The starting design is a nanobody directed against a RidA family protein from Chloroflexota. Residues are numbered sequentially along each chain, without an antibody numbering scheme.

Target sequence: MAKEVVAGNPGAPFAKAIKINGLMFTSGNCAAGDGIQAQTRQVLSNLEEILQAEGSSLKDVVKATVYLTNMADFSAMNETYVEIFGDDRPARTTVGVKELARDDFLIEIDLVVAL

Starting nanobody: QVQLQESGGGLVQAGGSLRLSCAASGSIFSNHFIGWYRQAPGKQREFVAISMLRGGNYAGSVKGRFTISRDNAKNTVYLQMNSLEPEDTAVYYCNVVKDGDLYWGQGTQVTVSA

The nanobody lies across a largely helical surface. In CDR1, F33 rests among target R41, L44, S45, E48 and I84, with N31 beside target S45 and E49. In CDR2, M52 and N57 meet target I84, while L53 and R54 lie along target E48, E49 and Q52. CDR3 reaches target R41 through N95 and V97, and the loop residue D34 through the backbone of G100. The framework also takes part: Y37 hydrogen-bonds to target R41 and E83, F47 lies against target E83, and K63 forms a salt bridge with target D87.

All structures and outcomes here are computed by comparing predicted complexes, and none is measured. Each candidate carries nanobody mutations and is compared with the reference, the best design up to that point.

## Candidate 1: H32Y and F33K

The CDR1 pair H32Y and F33K is predicted to be very harmful, leaving no reliable binding pose. H32 only grazes target S45, whereas F33 covers a patch that includes target L44 and I84. Replacing that ring with a charged chain near target R41 is a plausible cause, although the two mutations cannot be separated.

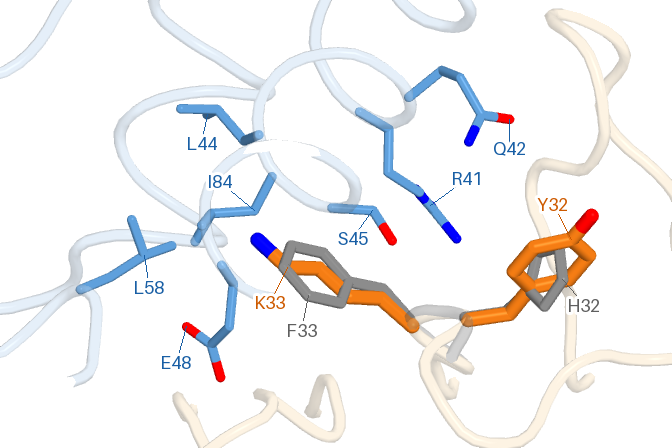
H32Y and F33K near target R41, L44, S45, E48 and I84, with old side chains in gray, new ones in orange and target residues in blue. Throughout, dashed lines are the polar contacts of just the one model drawn; the text goes by what most predictions agree on, which may be fewer bonds.

## Candidate 2: D101H

D101H, in CDR3, increases predicted affinity. The aspartate has no lasting contact with the target, while the histidine hydrogen-bonds to target D34. A likely explanation is that a hydrogen-bond donor replaces a negative charge near another acid. This candidate becomes the reference.

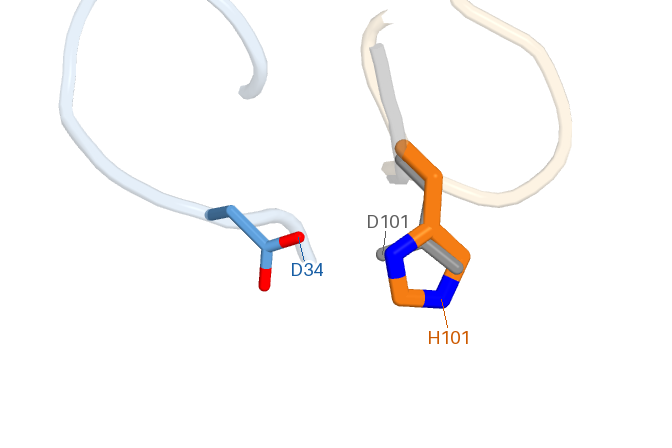
D101H beside target D34.

## Candidate 3: V97T

With V97T in CDR3, predicted affinity decreases. Valine touches target A38 and R41, but threonine keeps only R41, and the CDR2 contacts shift slightly. The two side chains are similar in shape, which suggests that the site prefers a methyl group to a hydroxyl.

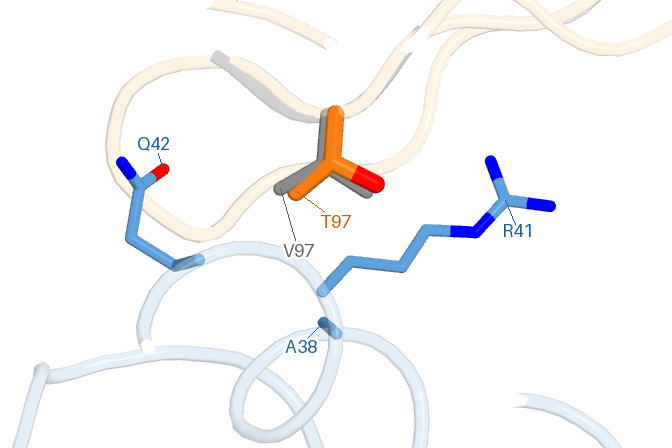
V97T with target A38, R41 and Q42.

## Candidate 4: F33Y

F33Y, in CDR1, comes out far behind in the prediction, with no dependable pose. The mutation adds only a hydroxyl to the ring lying among target R41, L44, S45, E48 and I84. That group may be hard to accommodate in this reference, but no contacts are available to show why.

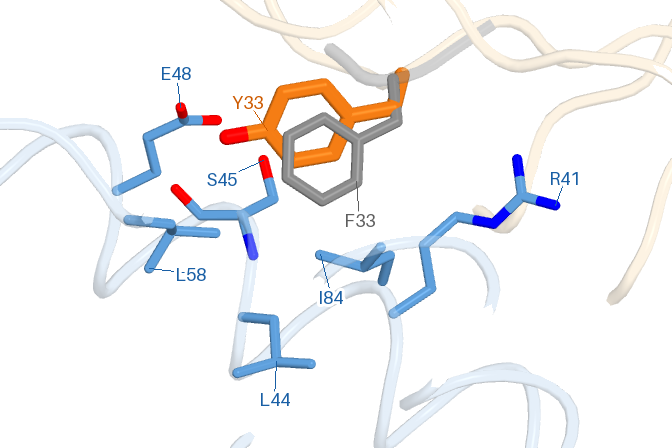
F33Y among target R41, L44, S45, E48 and I84.

## Candidate 5: F33I

F33I is predicted to be harmless, performing about as well as the reference. Isoleucine gives up target L44 and E48 but retains R41, S45 and I84, and its backbone hydrogen-bonds to R41. Nanobody I50 also settles against target E83. An aromatic ring thus seems dispensable here, but with no gain the reference keeps F33.

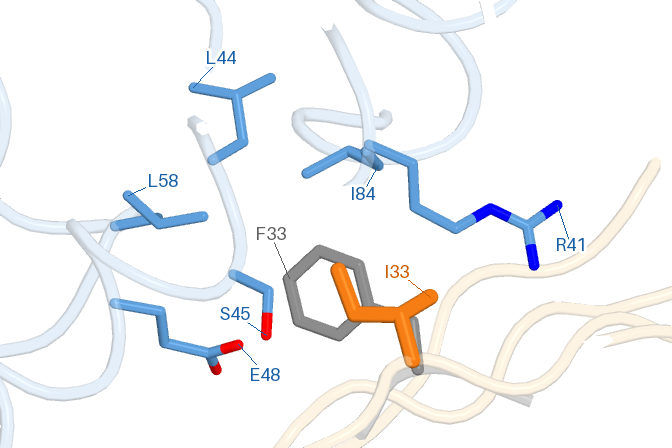
F33I among target R41, L44, S45, E48 and I84.

## Candidate 6: I50Y and G100S

Together, I50Y in CDR2 and G100S in CDR3 are predicted to weaken binding greatly, and the complex is no longer placed with confidence. I50 lightly brushes target R41, E83 and I84, where tyrosine may be too large. G100 bonds to target D34 backbone to backbone, which may require glycine's flexibility. Either mutation could be responsible.

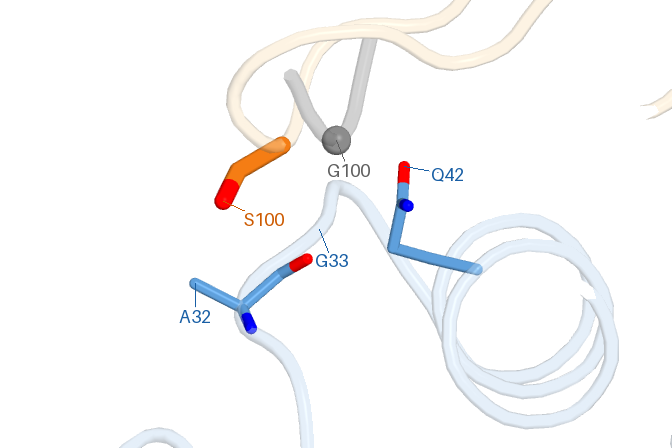
G100S near target A32, G33 and Q42.

## Candidate 7: G35N

For G35N, at the end of CDR1, predicted affinity falls steeply and no credible pose remains. The glycine makes only marginal contact with target R41, which is also held by nanobody Y37 and N95. An added side chain may crowd that arrangement.

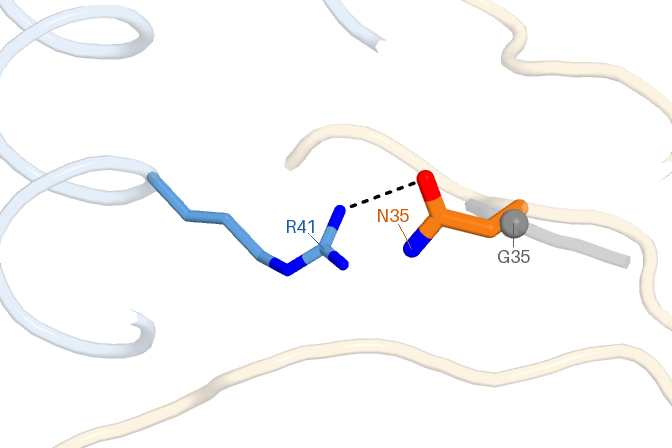
G35N beside target R41.

## Candidate 8: N57Y

The CDR2 mutation N57Y is predicted to be strongly harmful, and the pose becomes uncertain. In the reference, N57 hydrogen-bonds to the backbone of target E83 and I84 and lies against G86. A small amide suits exposed backbone near a helix end, and a bulky tyrosine probably cannot reproduce those bonds.

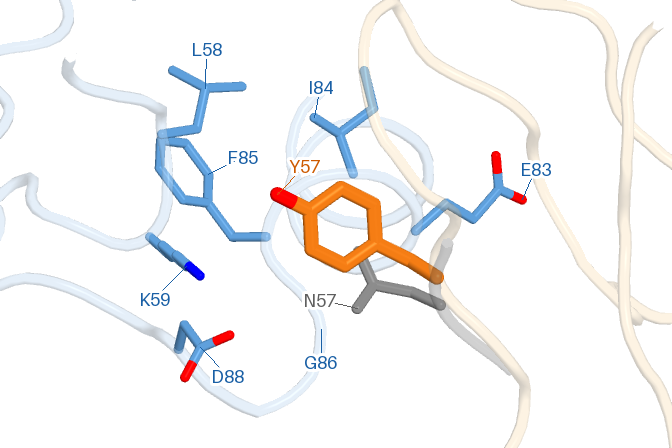
N57Y near target E83, I84, F85 and G86.

## Candidate 9: V96I and G100W

V96I with G100W, both in CDR3, falls far behind in the prediction and yields no trustworthy pose. V96 has little contact with target R41, and isoleucine is a modest change. Tryptophan at the glycine that bonds to target D34 looks more disruptive, though neither mutation is tested alone.

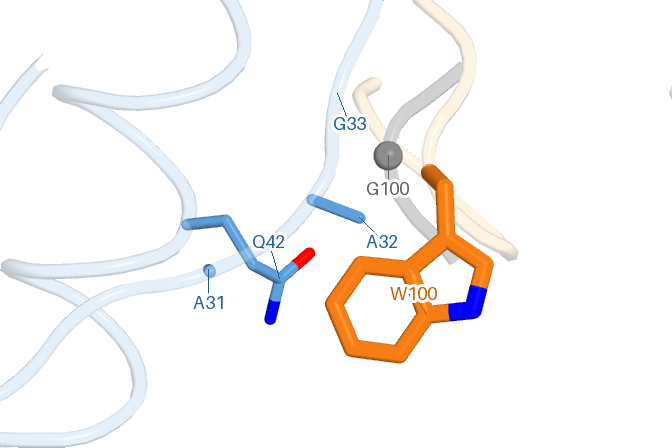
G100W near target A31, A32, G33 and Q42.

## Candidate 10: I50L

I50L, in CDR2, is predicted to weaken binding. Leucine presses on target I84, which isoleucine only skims, but nanobody N57 loses its contact with target G86. The altered branching may disturb the neighbouring fit, so an added contact need not be an improvement.

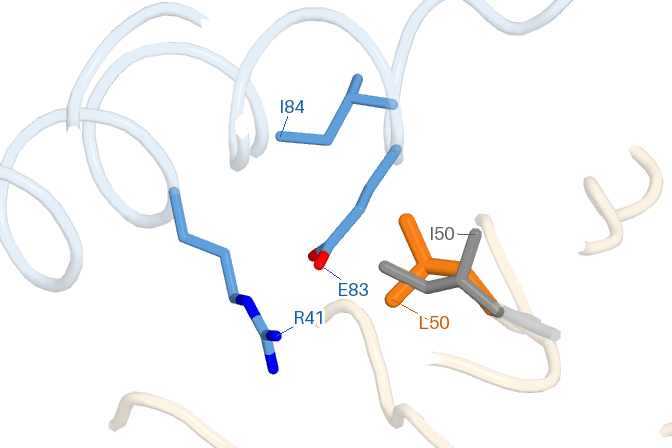
I50L with target R41, E83 and I84.

## Candidate 11: I50N and L53D

Predicted affinity drops sharply with the CDR2 pair I50N and L53D, for which no firm pose emerges. Both replace hydrophobic side chains with polar ones. L53 lies along target E48, E49 and Q52, so aspartate would bring a negative charge next to the glutamates. Repulsion is plausible, but I50N may also contribute.

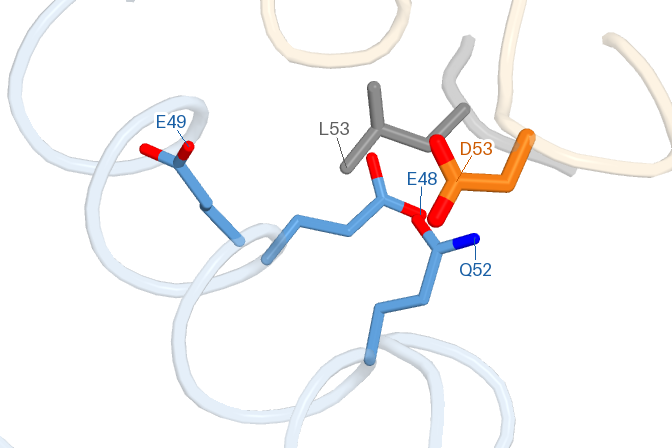
L53D near target E48, E49 and Q52.

## Candidate 12: L53F

L53F is predicted to be very harmful, again without a settled pose. Leucine fits against target E48, E49 and Q52 while its backbone hydrogen-bonds to E48. Phenylalanine is also hydrophobic, but its larger, rigid ring may not allow the same close approach.

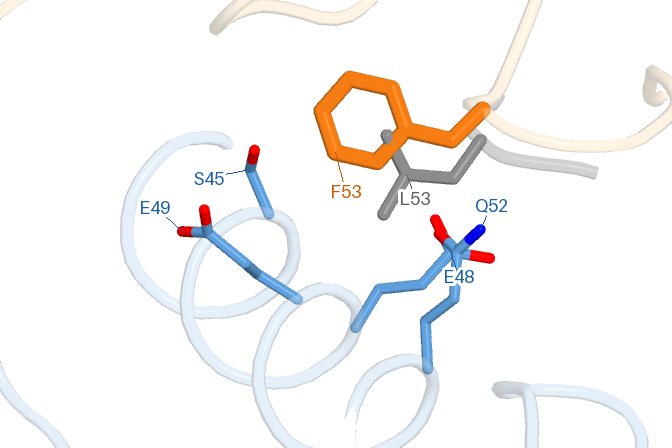
L53F near target S45, E48, E49 and Q52.

## Candidate 13: V97S

The CDR3 mutation V97S greatly decreases predicted affinity, and the pose cannot be trusted. Serine lacks the methyl groups that valine presents to target A38 and R41. The loss is larger than with threonine, consistent with a need for nonpolar packing here.

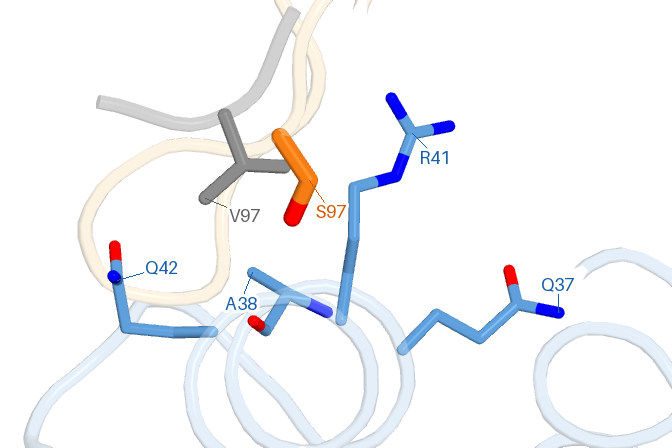
V97S near target Q37, A38, R41 and Q42.

## Candidate 14: N31K

N31K, in CDR1, is predicted to strengthen binding greatly. Asparagine contributes a backbone hydrogen bond to target S45, whereas lysine lies against target E49 and forms a salt bridge with it. Nanobody N57 also gains a hydrogen bond to target K59. A long, positive side chain appears well matched to this acidic part of the helix. The new reference carries N31K and D101H.

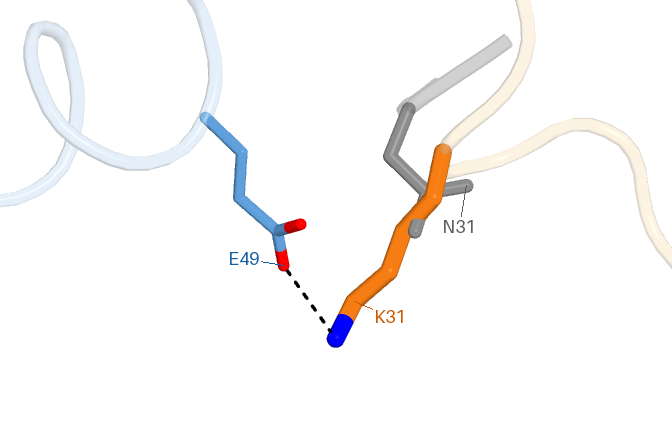
N31K beside target E49.

## Candidate 15: N95H and V97A

The CDR3 pair N95H and V97A comes out well behind in the prediction, by a large margin. Histidine touches target R41 without asparagine's hydrogen bond, and alanine no longer reaches target A38. Nanobody F33 also loses its packing on R41. New contacts from nanobody K31 to target S45 and from L102 to target A38 do not compensate. The pair probably loosens the hold on R41, with each mutation's share unknown.

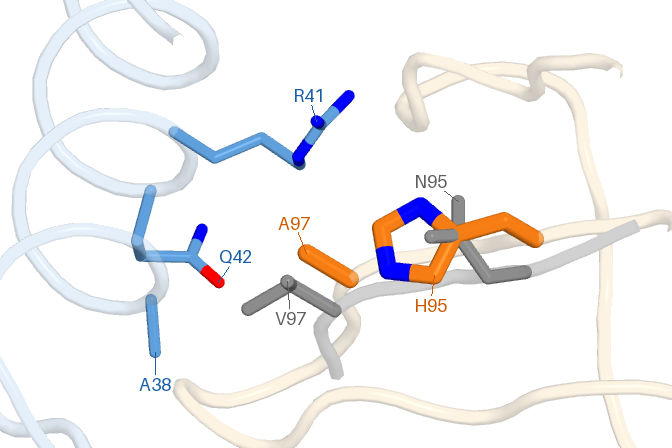
N95H and V97A with target A38, R41 and Q42.

## Candidate 16: H101K

H101K, in CDR3, lowers predicted affinity. Histidine both hydrogen-bonds to target D34 and rests against it, while lysine scarcely reaches it. Opposite charge is apparently not enough, and the compact ring may be better placed to make the bond.

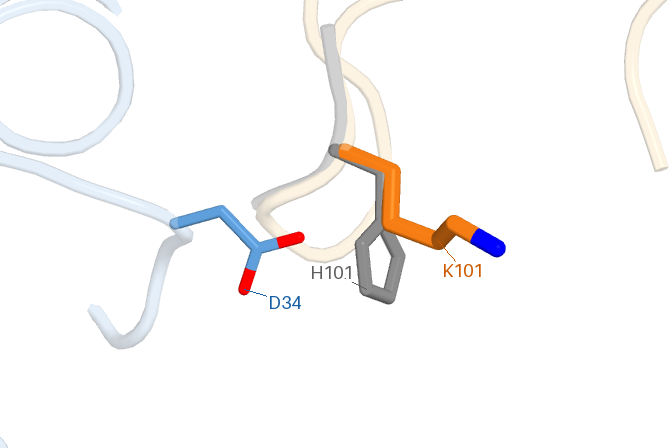
H101K beside target D34.

## Candidate 17: F33Y and M52L

F33Y in CDR1, combined with M52L in CDR2, is predicted to be helpful. Tyrosine keeps the contacts of phenylalanine and adds hydrogen bonds to target E48 and the backbone of target L44. Leucine, like methionine, rests on target I84. Elsewhere, the backbone of nanobody R54 gains a bond to E48, while N57 and G100 lose bonds to target K59 and Q42, respectively.

F33Y alone fared very poorly in the earlier prediction, so its value seems to depend on context. M52L, the K31 now present, or both may allow the hydroxyl to fit, and neither new mutation can take sole credit. Both pass into the reference.

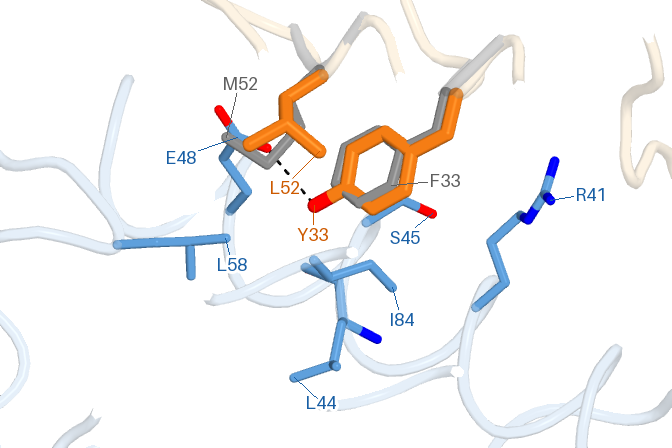
F33Y and M52L with target R41, L44, S45, E48 and I84.

## Candidate 18: R54G

R54G, in CDR2, leaves predicted affinity essentially unchanged. Glycine preserves the backbone hydrogen bond to target E48, and nanobody Y33 gains one to the backbone of target S45. The arginine side chain therefore seems to add little. The reference retains R54.

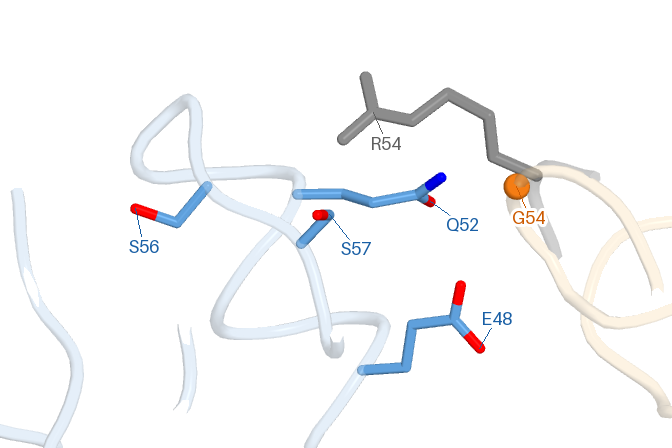
R54G near target E48, Q52, S56 and S57.

## Candidate 19: L53F and V97L

L53F in CDR2 with V97L in CDR3 is predicted to be harmful. Both larger residues reach further, F53 adding target S45 and Q52 and L97 adding target Q42. However, the backbone bonds from nanobody positions 53 and 54 to target E48 disappear, as does the packing of Y33 on target L44. The extra bulk may displace a better fit, in line with the earlier L53F result, although V97L is not tested alone.

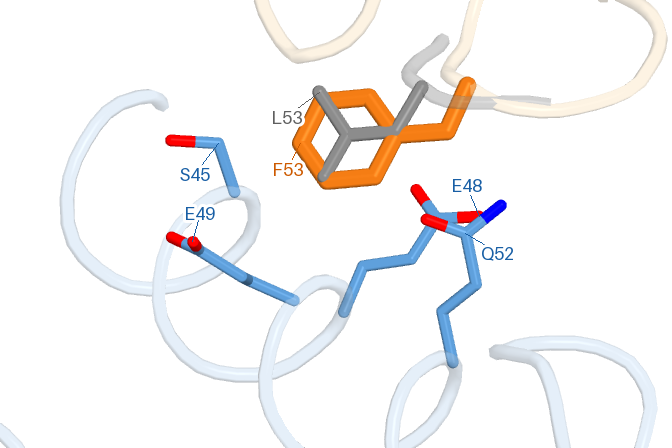
L53F with target S45, E48, E49 and Q52.

## The resulting design

The best design overall is candidate 17, carrying N31K, F33Y, M52L and D101H. It comes out far ahead of the starting nanobody in the prediction, with a confidently modelled interface.

Final nanobody: QVQLQESGGGLVQAGGSLRLSCAASGSIFSKHYIGWYRQAPGKQREFVAISLLRGGNYAGSVKGRFTISRDNAKNTVYLQMNSLEPEDTAVYYCNVVKDGHLYWGQGTQVTVSA

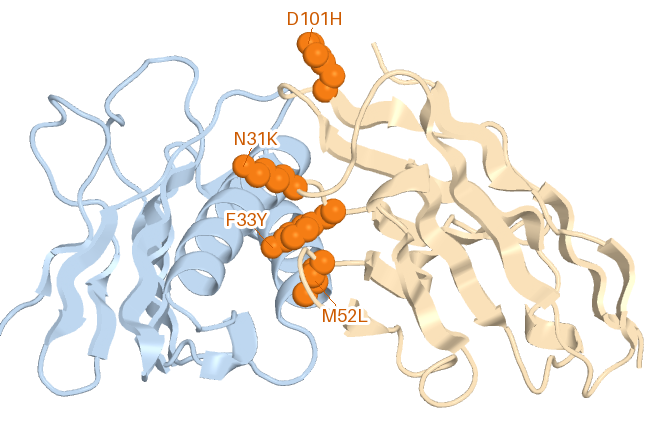
The whole final complex, with the target in pale blue, the nanobody in pale orange and side chains that differ from the start as orange spheres.

The predictions favor a nanobody with a hydrophobic or aromatic residue at position 33, on the patch around target R41, L44 and I84. Phenylalanine and isoleucine perform similarly, while tyrosine is favored only in the design with K31 and L52. Around this centre, the favored residues are lysine at 31 for target E49, histidine at 101 for target D34, valine at 97 for target A38 and R41, and asparagine at 57 for the backbone of target E83 and I84. Leucine at 53 fits the helix, and position 54 appears to act mainly through its backbone. The best design also retains N95 and the framework contacts of Y37, F47 and K63, none of them varied alone.

The predictions disfavor polar replacements at nanobody position 97, asparagine in place of G35, leucine at 50, and aromatic bulk at 53 or 57. Replacing G100 or placing an acid at 53 also looks risky, though that evidence comes only from paired mutations. Throughout, close fit and well-placed polar partners are favored over side chains that simply touch more of the target.